Reading an antibody interface with a DUF427 domain-containing protein

The site on this DUF427 domain-containing protein posed a mixed chemical problem. A strand of isoleucines and loops bearing a tryptophan and a leucine offered greasy surface, while a glutamate, an asparagine and a histidine nearby needed polar partners if they were to give up their water. The binder, an antibody Fv, had to accommodate both kinds of chemistry.

Target sequence: MKAIWNNQIVAESANTIIIENNHYFPPESINPTYFKDSDTTSTCHWKGTANYKTIVVDGVANEDAAWYYANPSALAKGIAGYYAFWKGVKIES

Starting Fv: VH: QVQLVQSGAEVKKPGASVKVSCKASGYLFTSFLIHWVRQAPGQGLEWMGYIVPVFDPTKYNEKFRGKATMTSDTSASTAYMELSSLRSDDTAVYYCAREGSPSHALKYWGQGTTVTVSS VL: DIVMTQSPSTLSASVGDRVTITCKASQDIDDHLAWYQQKPGKAPKLLISDADTLESGVPSRFSGSGSGTEFTLTISSLQPDDFATYFCQQDYDDSFTFGQGTKLEIK

All structures and binding changes here were computed, not measured. Residues are numbered sequentially along each chain, without an antibody numbering scheme. Each step was compared with the template, meaning the best design up to that point.

In the starting model, heavy Leu28, Val54 and Phe55 lay against the target's isoleucine strand, and heavy Ser31 and Phe32 met target Glu20 and Asn21. Heavy Leu33, Tyr50, Val52 and Phe55 gathered around target Trp46. Target His45 formed hydrogen bonds with heavy Glu99 and light Asp94, and rested against heavy Tyr50, heavy His104 and light Phe96.

The first variant, heavy L33Y + V54M + P57V with light Y92A, gave a large loss in predicted affinity. In the template, heavy Leu33, Val54 and Pro57 had touched target Trp46, Ile19 and Leu75, respectively, while light Tyr92 only grazed target His45. The variant could not be placed reliably on the target. Several hydrophobic contacts had been altered at once, so no single swap could be blamed.

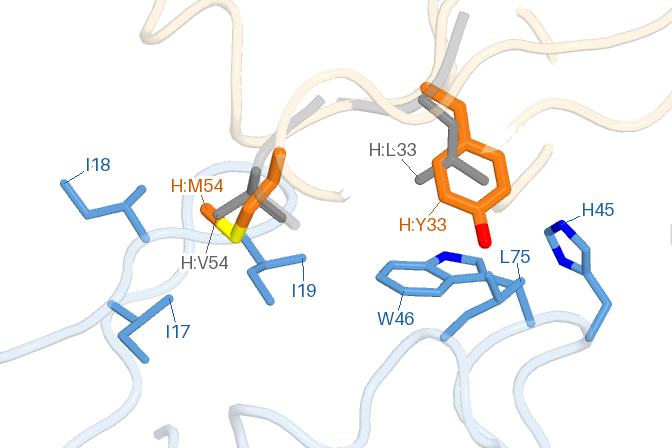
Heavy L33Y + V54M near target Ile19, Trp46 and Leu75, with old side chains in gray, new ones in orange and target residues in blue. Dashes in these pictures mark polar contacts in a single prediction; the text follows the consensus of the predictions, so the two can differ.

With heavy H104T, the target was predicted to be held more weakly. Heavy His104, in CDR-H3, had leaned against target His45, and the threonine variant yielded no dependable model of the complex. A short, branched side chain probably could not replace the reach and flat face of the ring.

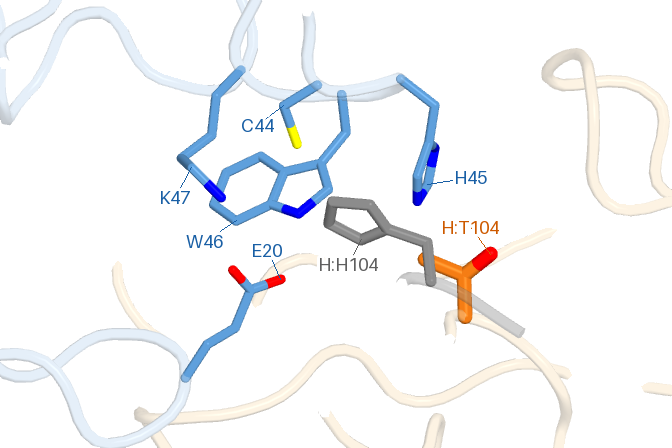
Heavy H104T beside target Cys44, His45 and Trp46.

For heavy L33P, the computed binding verdict was strongly unfavorable. This CDR-H1 leucine had rested on target Trp46, and with proline the binding geometry became uncertain. Proline reaches less far, lacks a backbone NH and restricts the chain, so it may have disturbed both the contact and the loop.

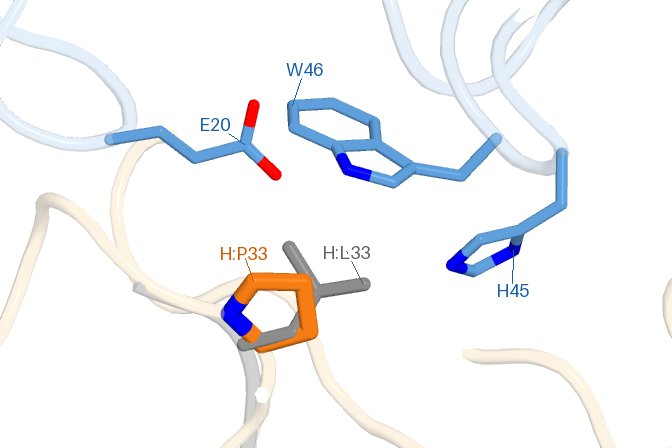
Heavy L33P with target Glu20, His45 and Trp46.

Variant light H32E came out about level in predicted affinity. Neither histidine nor glutamate at this CDR-L1 position kept a lasting contact with the target, which may be why the added negative charge mattered little. The starting design remained the template.

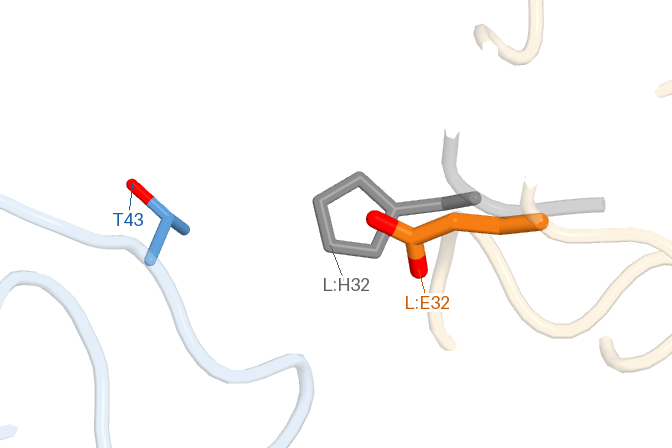
Light H32E and target Thr43.

Had heavy S101K been adopted, the expected hold on the target would have been weaker. Heavy Ser101 in CDR-H3 had only brushed target Glu20, whereas lysine lay against it and formed a salt bridge. Elsewhere, heavy Phe55 lost contact with target Trp46. A salt bridge must repay the cost of stripping water from its charges and immobilizing a flexible side chain, and this one perhaps did not.

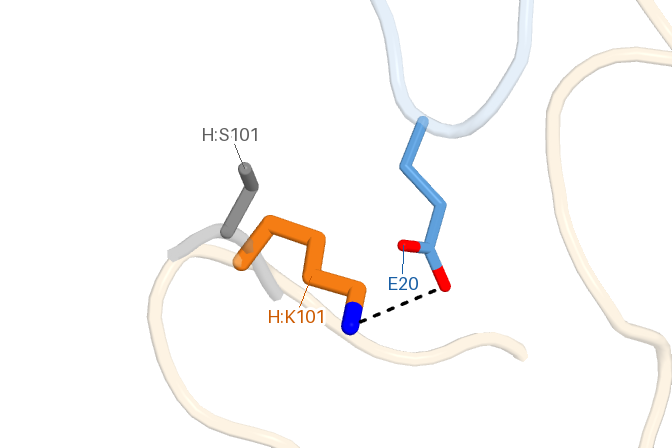
Heavy S101K and target Glu20.

On heavy F55I, the modelled verdict was sharply unfavorable. From CDR-H2, the phenylalanine had spanned target Ile19, Trp46, Ala76 and Gly78, linking the strand to the neighboring loops. No trustworthy arrangement emerged for the isoleucine variant. Since both residues are hydrophobic, the result suggested that the length and flat shape of the ring mattered as well as its greasiness.

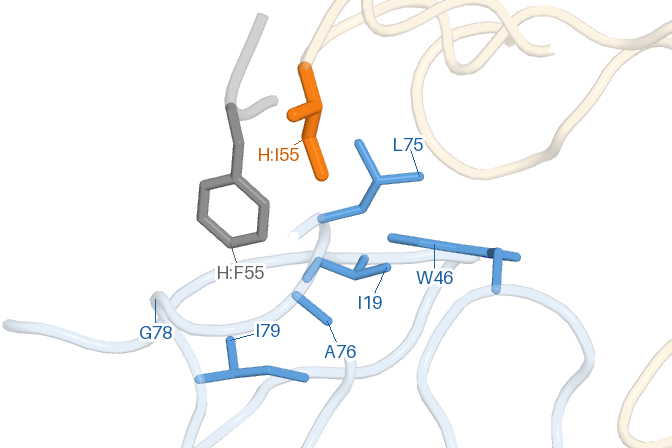
Heavy F55I among target Ile19, Trp46, Ala76 and Gly78.

The heavy L33F variant brought a large drop in predicted affinity. Leucine had fitted against target Trp46, but the phenylalanine complex was too uncertain for its contacts to be read. Pairing an aromatic ring with tryptophan can be favorable when there is room. Here the wider, stiffer side chain may have crowded the other residues around that indole.

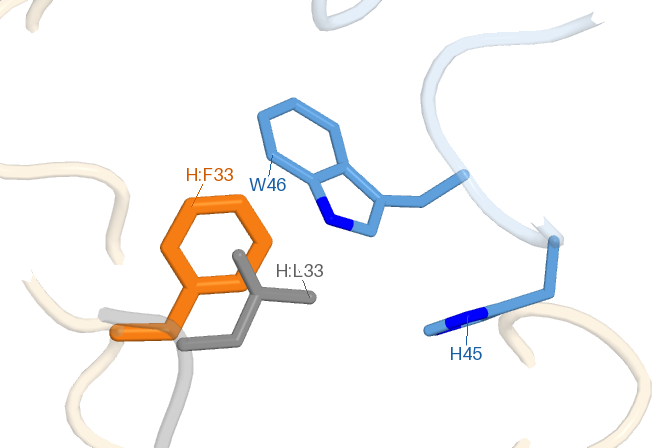
Heavy L33F beside target His45 and Trp46.

With heavy K in place of F, the swap F32K, the target was expected to be held far more weakly. Heavy Phe32 had covered target Glu20 and Asn21, and the lysine variant found no reliable placement. Although a nearby glutamate might seem to invite a positive charge, the ring probably supplied a packing surface, or support for CDR-H1, that lysine could not.

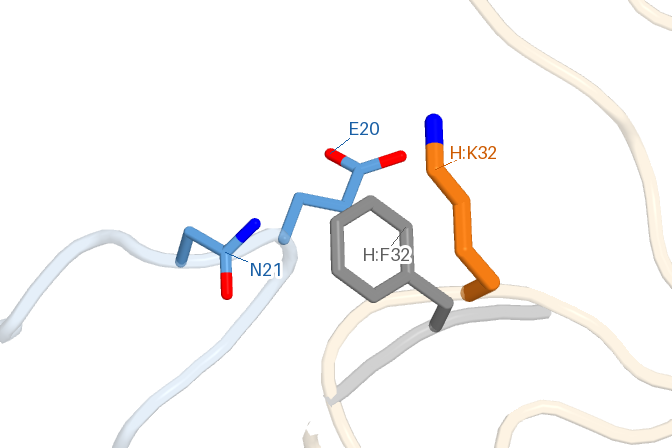
Heavy F32K beside target Glu20 and Asn21.

For heavy L33A with light T53S + D91N + S95P, the predicted verdict was strongly unfavorable. Heavy Leu33 had contacted target Trp46, light Asp91 had skimmed target His45, and light Thr53 and Ser95 had no regular partners on the target. The new complex could not be modelled with confidence. Alanine may have left a gap beside the tryptophan, though the light-chain swaps could also have contributed.

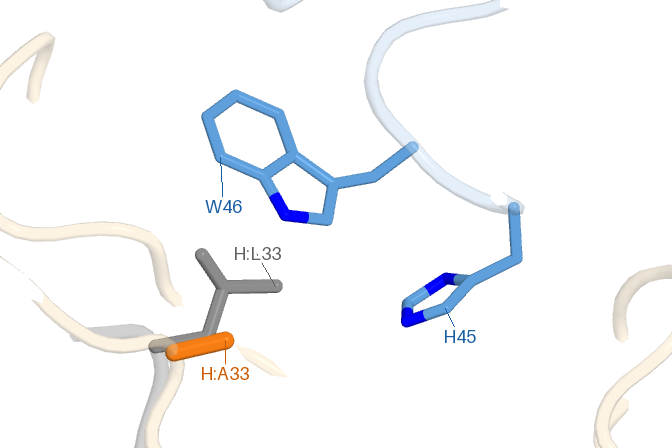
Heavy L33A with target His45 and Trp46.

Variant heavy P53I produced a gain in predicted affinity. Neither residue at this CDR-H2 position touched the target consistently, and heavy Phe55 lost its contact with target Trp46, so the contacts did not explain the gain. Removing proline may have let the loop settle more comfortably. The swap was carried forward into the template.

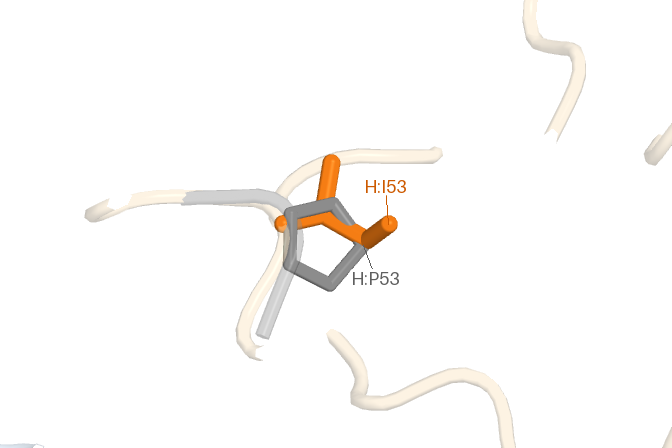
Heavy P53I, with no target residue close enough to be drawn.

With heavy P57K, the target was predicted to be held more tightly. Proline had rested on target Leu75. Lysine kept that contact and added a hydrogen bond to the backbone of target Ala74, while heavy Phe55 regained target Trp46 and gave up a contact with target Ile17. Lysine plausibly suited this spot because its hydrocarbon stem can lie along a leucine while its amine reaches a carbonyl. The template now carried heavy P53I + P57K.

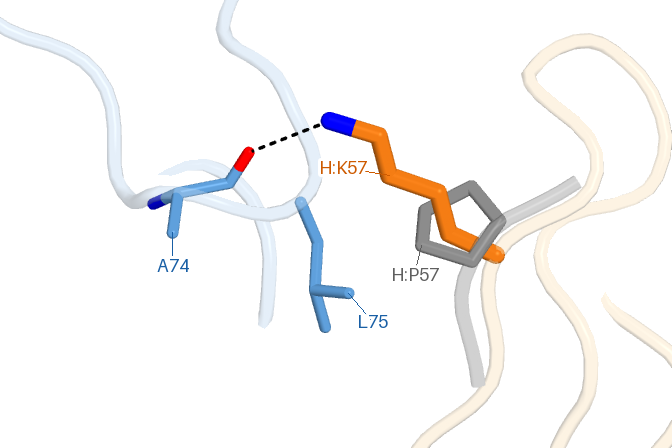
Heavy P57K beside target Ala74 and Leu75.

The computed verdict on heavy L33P + K107A with light D91N + S95P was very unfavorable. Heavy Pro33 still touched target Trp46, light Asn91 remained at the fringe of target His45, and the other swapped positions still lacked steady contacts. However, heavy Ser31 lost hydrogen bonds to the backbone of target Glu20 and Asn21 while picking up contact with target Ile19, and heavy Lys57 lost its bond to target Ala74. Heavy L33P, already damaging alone, was the likeliest cause, perhaps through a shift in CDR-H1.

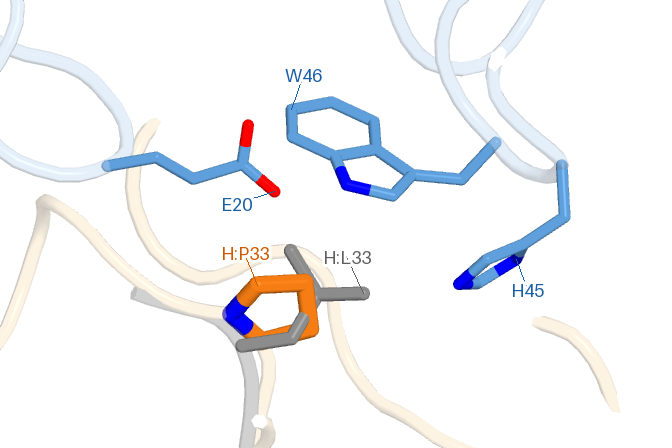
Heavy L33P near target Glu20, His45 and Trp46.

Variant heavy L33P + K57P + K107Q with light Y92F showed a large loss in predicted affinity. It removed both the leucine that met target Trp46 and the lysine that bonded to target Ala74. Heavy Lys107 and light Tyr92 had made little or no contact. No dependable structure resulted, but the earlier single swaps at heavy positions 33 and 57 pointed toward the two prolines.

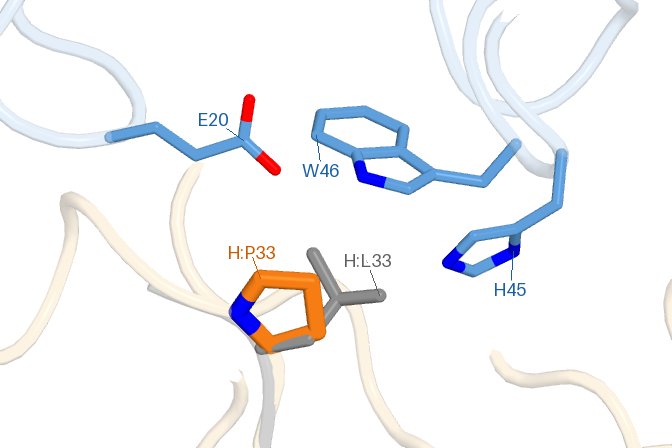
Heavy L33P shown against target Glu20, His45 and Trp46.

Had heavy L33K been adopted, the modelled grip on the target would have been far weaker. Lysine preserved the contact with target Trp46 and formed a salt bridge to target Glu20, and heavy Phe55 reached target Ile17. Yet heavy Ser31 lost hydrogen bonds to the backbone of target Glu20 and Asn21, and heavy Tyr50 parted from target His45. The new charge pair apparently came at the expense of a better-fitting network.

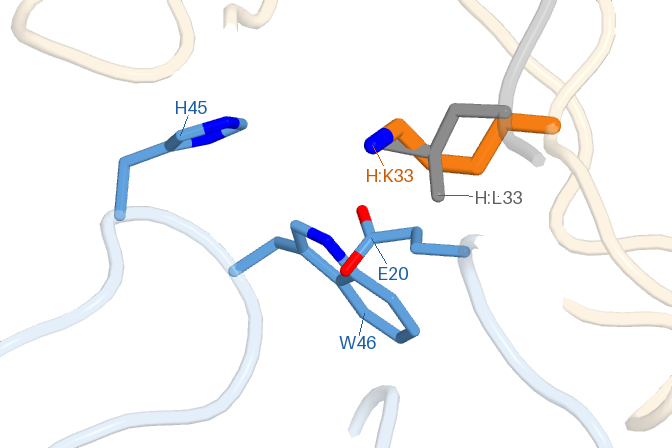
Heavy L33K with target Glu20, His45 and Trp46.

For light H32K + E55Q + D91N + S95A, the predicted binding verdict was favorable. Light Lys32 lost the histidine's faint contact with target Thr43, light Asn91 grazed target His45 as aspartate had, and light positions 55 and 95 still had no steady target partner. The new contacts arose elsewhere: light Asp94 settled against target His45 and Trp46, and heavy Phe55 exchanged target Trp46 for Ile17. Heavy Ser31 also let go of target Ile18. Making the light chain less negative may have helped CDR-L3 seat itself, but no individual swap could take the credit. All four entered the template.

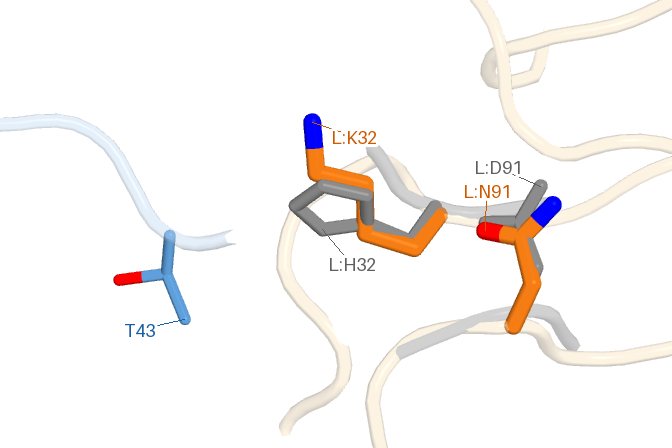
Light D91N + H32K with target Thr43.

Variant heavy S31W + F32Y + Y50Q with light K32N suffered a large loss in predicted affinity. Heavy Trp31 kept the main-chain hydrogen bond with target Glu20 and lay against target Ile18 and Asn21, but lacked serine's additional bonds to the target backbone. Heavy Tyr32 retained only target Glu20, and heavy Gln50 retained target Leu75 while losing His45 and Trp46. Light position 32 still made no lasting contact. Although heavy Lys59 gained target Leu75, heavy Leu28 left target Ile18, heavy His104 left target Cys44, and light Asp94 lost its hydrogen bond to target His45. The disruption was too widespread to assign to one swap.

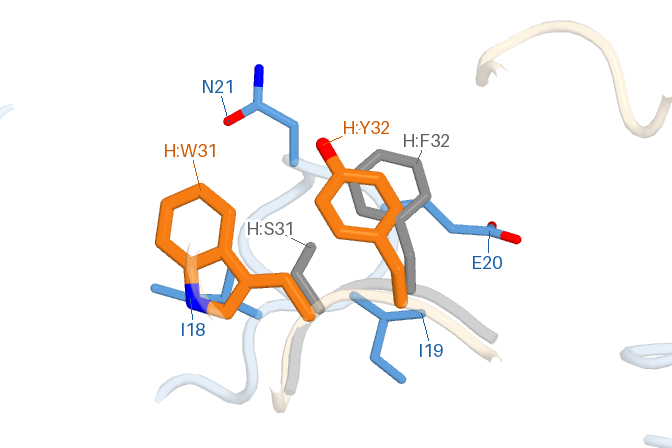
Heavy S31W + F32Y beside target Ile18, Ile19, Glu20 and Asn21.

The best design overall carried heavy P53I + P57K and light H32K + E55Q + D91N + S95A. Its predicted binding was far better than that of the start, and its interface was modelled with confidence.

Final Fv: VH: QVQLVQSGAEVKKPGASVKVSCKASGYLFTSFLIHWVRQAPGQGLEWMGYIVIVFDKTKYNEKFRGKATMTSDTSASTAYMELSSLRSDDTAVYYCAREGSPSHALKYWGQGTTVTVSS VL: DIVMTQSPSTLSASVGDRVTITCKASQDIDDKLAWYQQKPGKAPKLLISDADTLQSGVPSRFSGSGSGTEFTLTISSLQPDDFATYFCQQNYDDAFTFGQGTKLEIK

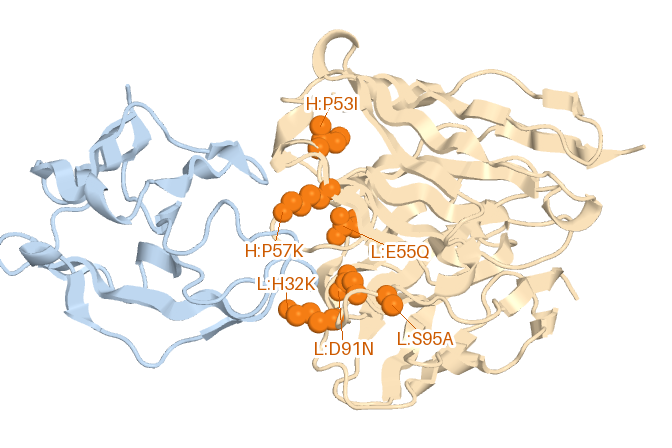
The whole final complex, with the target in pale blue, the binder in pale orange and the side chains that differ from the start as orange spheres.

Taken together, the predictions favored closely fitted hydrophobic side chains on the heavy chain. Leucine at heavy position 33 suited target Trp46, with proline, phenylalanine and lysine each far worse on its own. Phenylalanine was preferred at heavy 55, over the target's isoleucine strand, and at heavy 32, against target Glu20 and Asn21. The best model also kept the small, hydrogen-bonding heavy Ser31 against that loop's backbone. Around target His45 it retained the rings of heavy Tyr50, heavy His104 and light Phe96, with hydrogen bonds from heavy Glu99 and light Asp94, although of these only His104 was tested alone.

At the margins, the predictions favored isoleucine over proline at heavy 53, the less acidic light chain as a package, and lysine at heavy 57 beside target Leu75, even though its bond to target Ala74 was absent from the final model. They argued against trading away the interface rings, resizing heavy Leu33, or placing lysines near target Glu20, where even a formed salt bridge came with weaker predicted binding.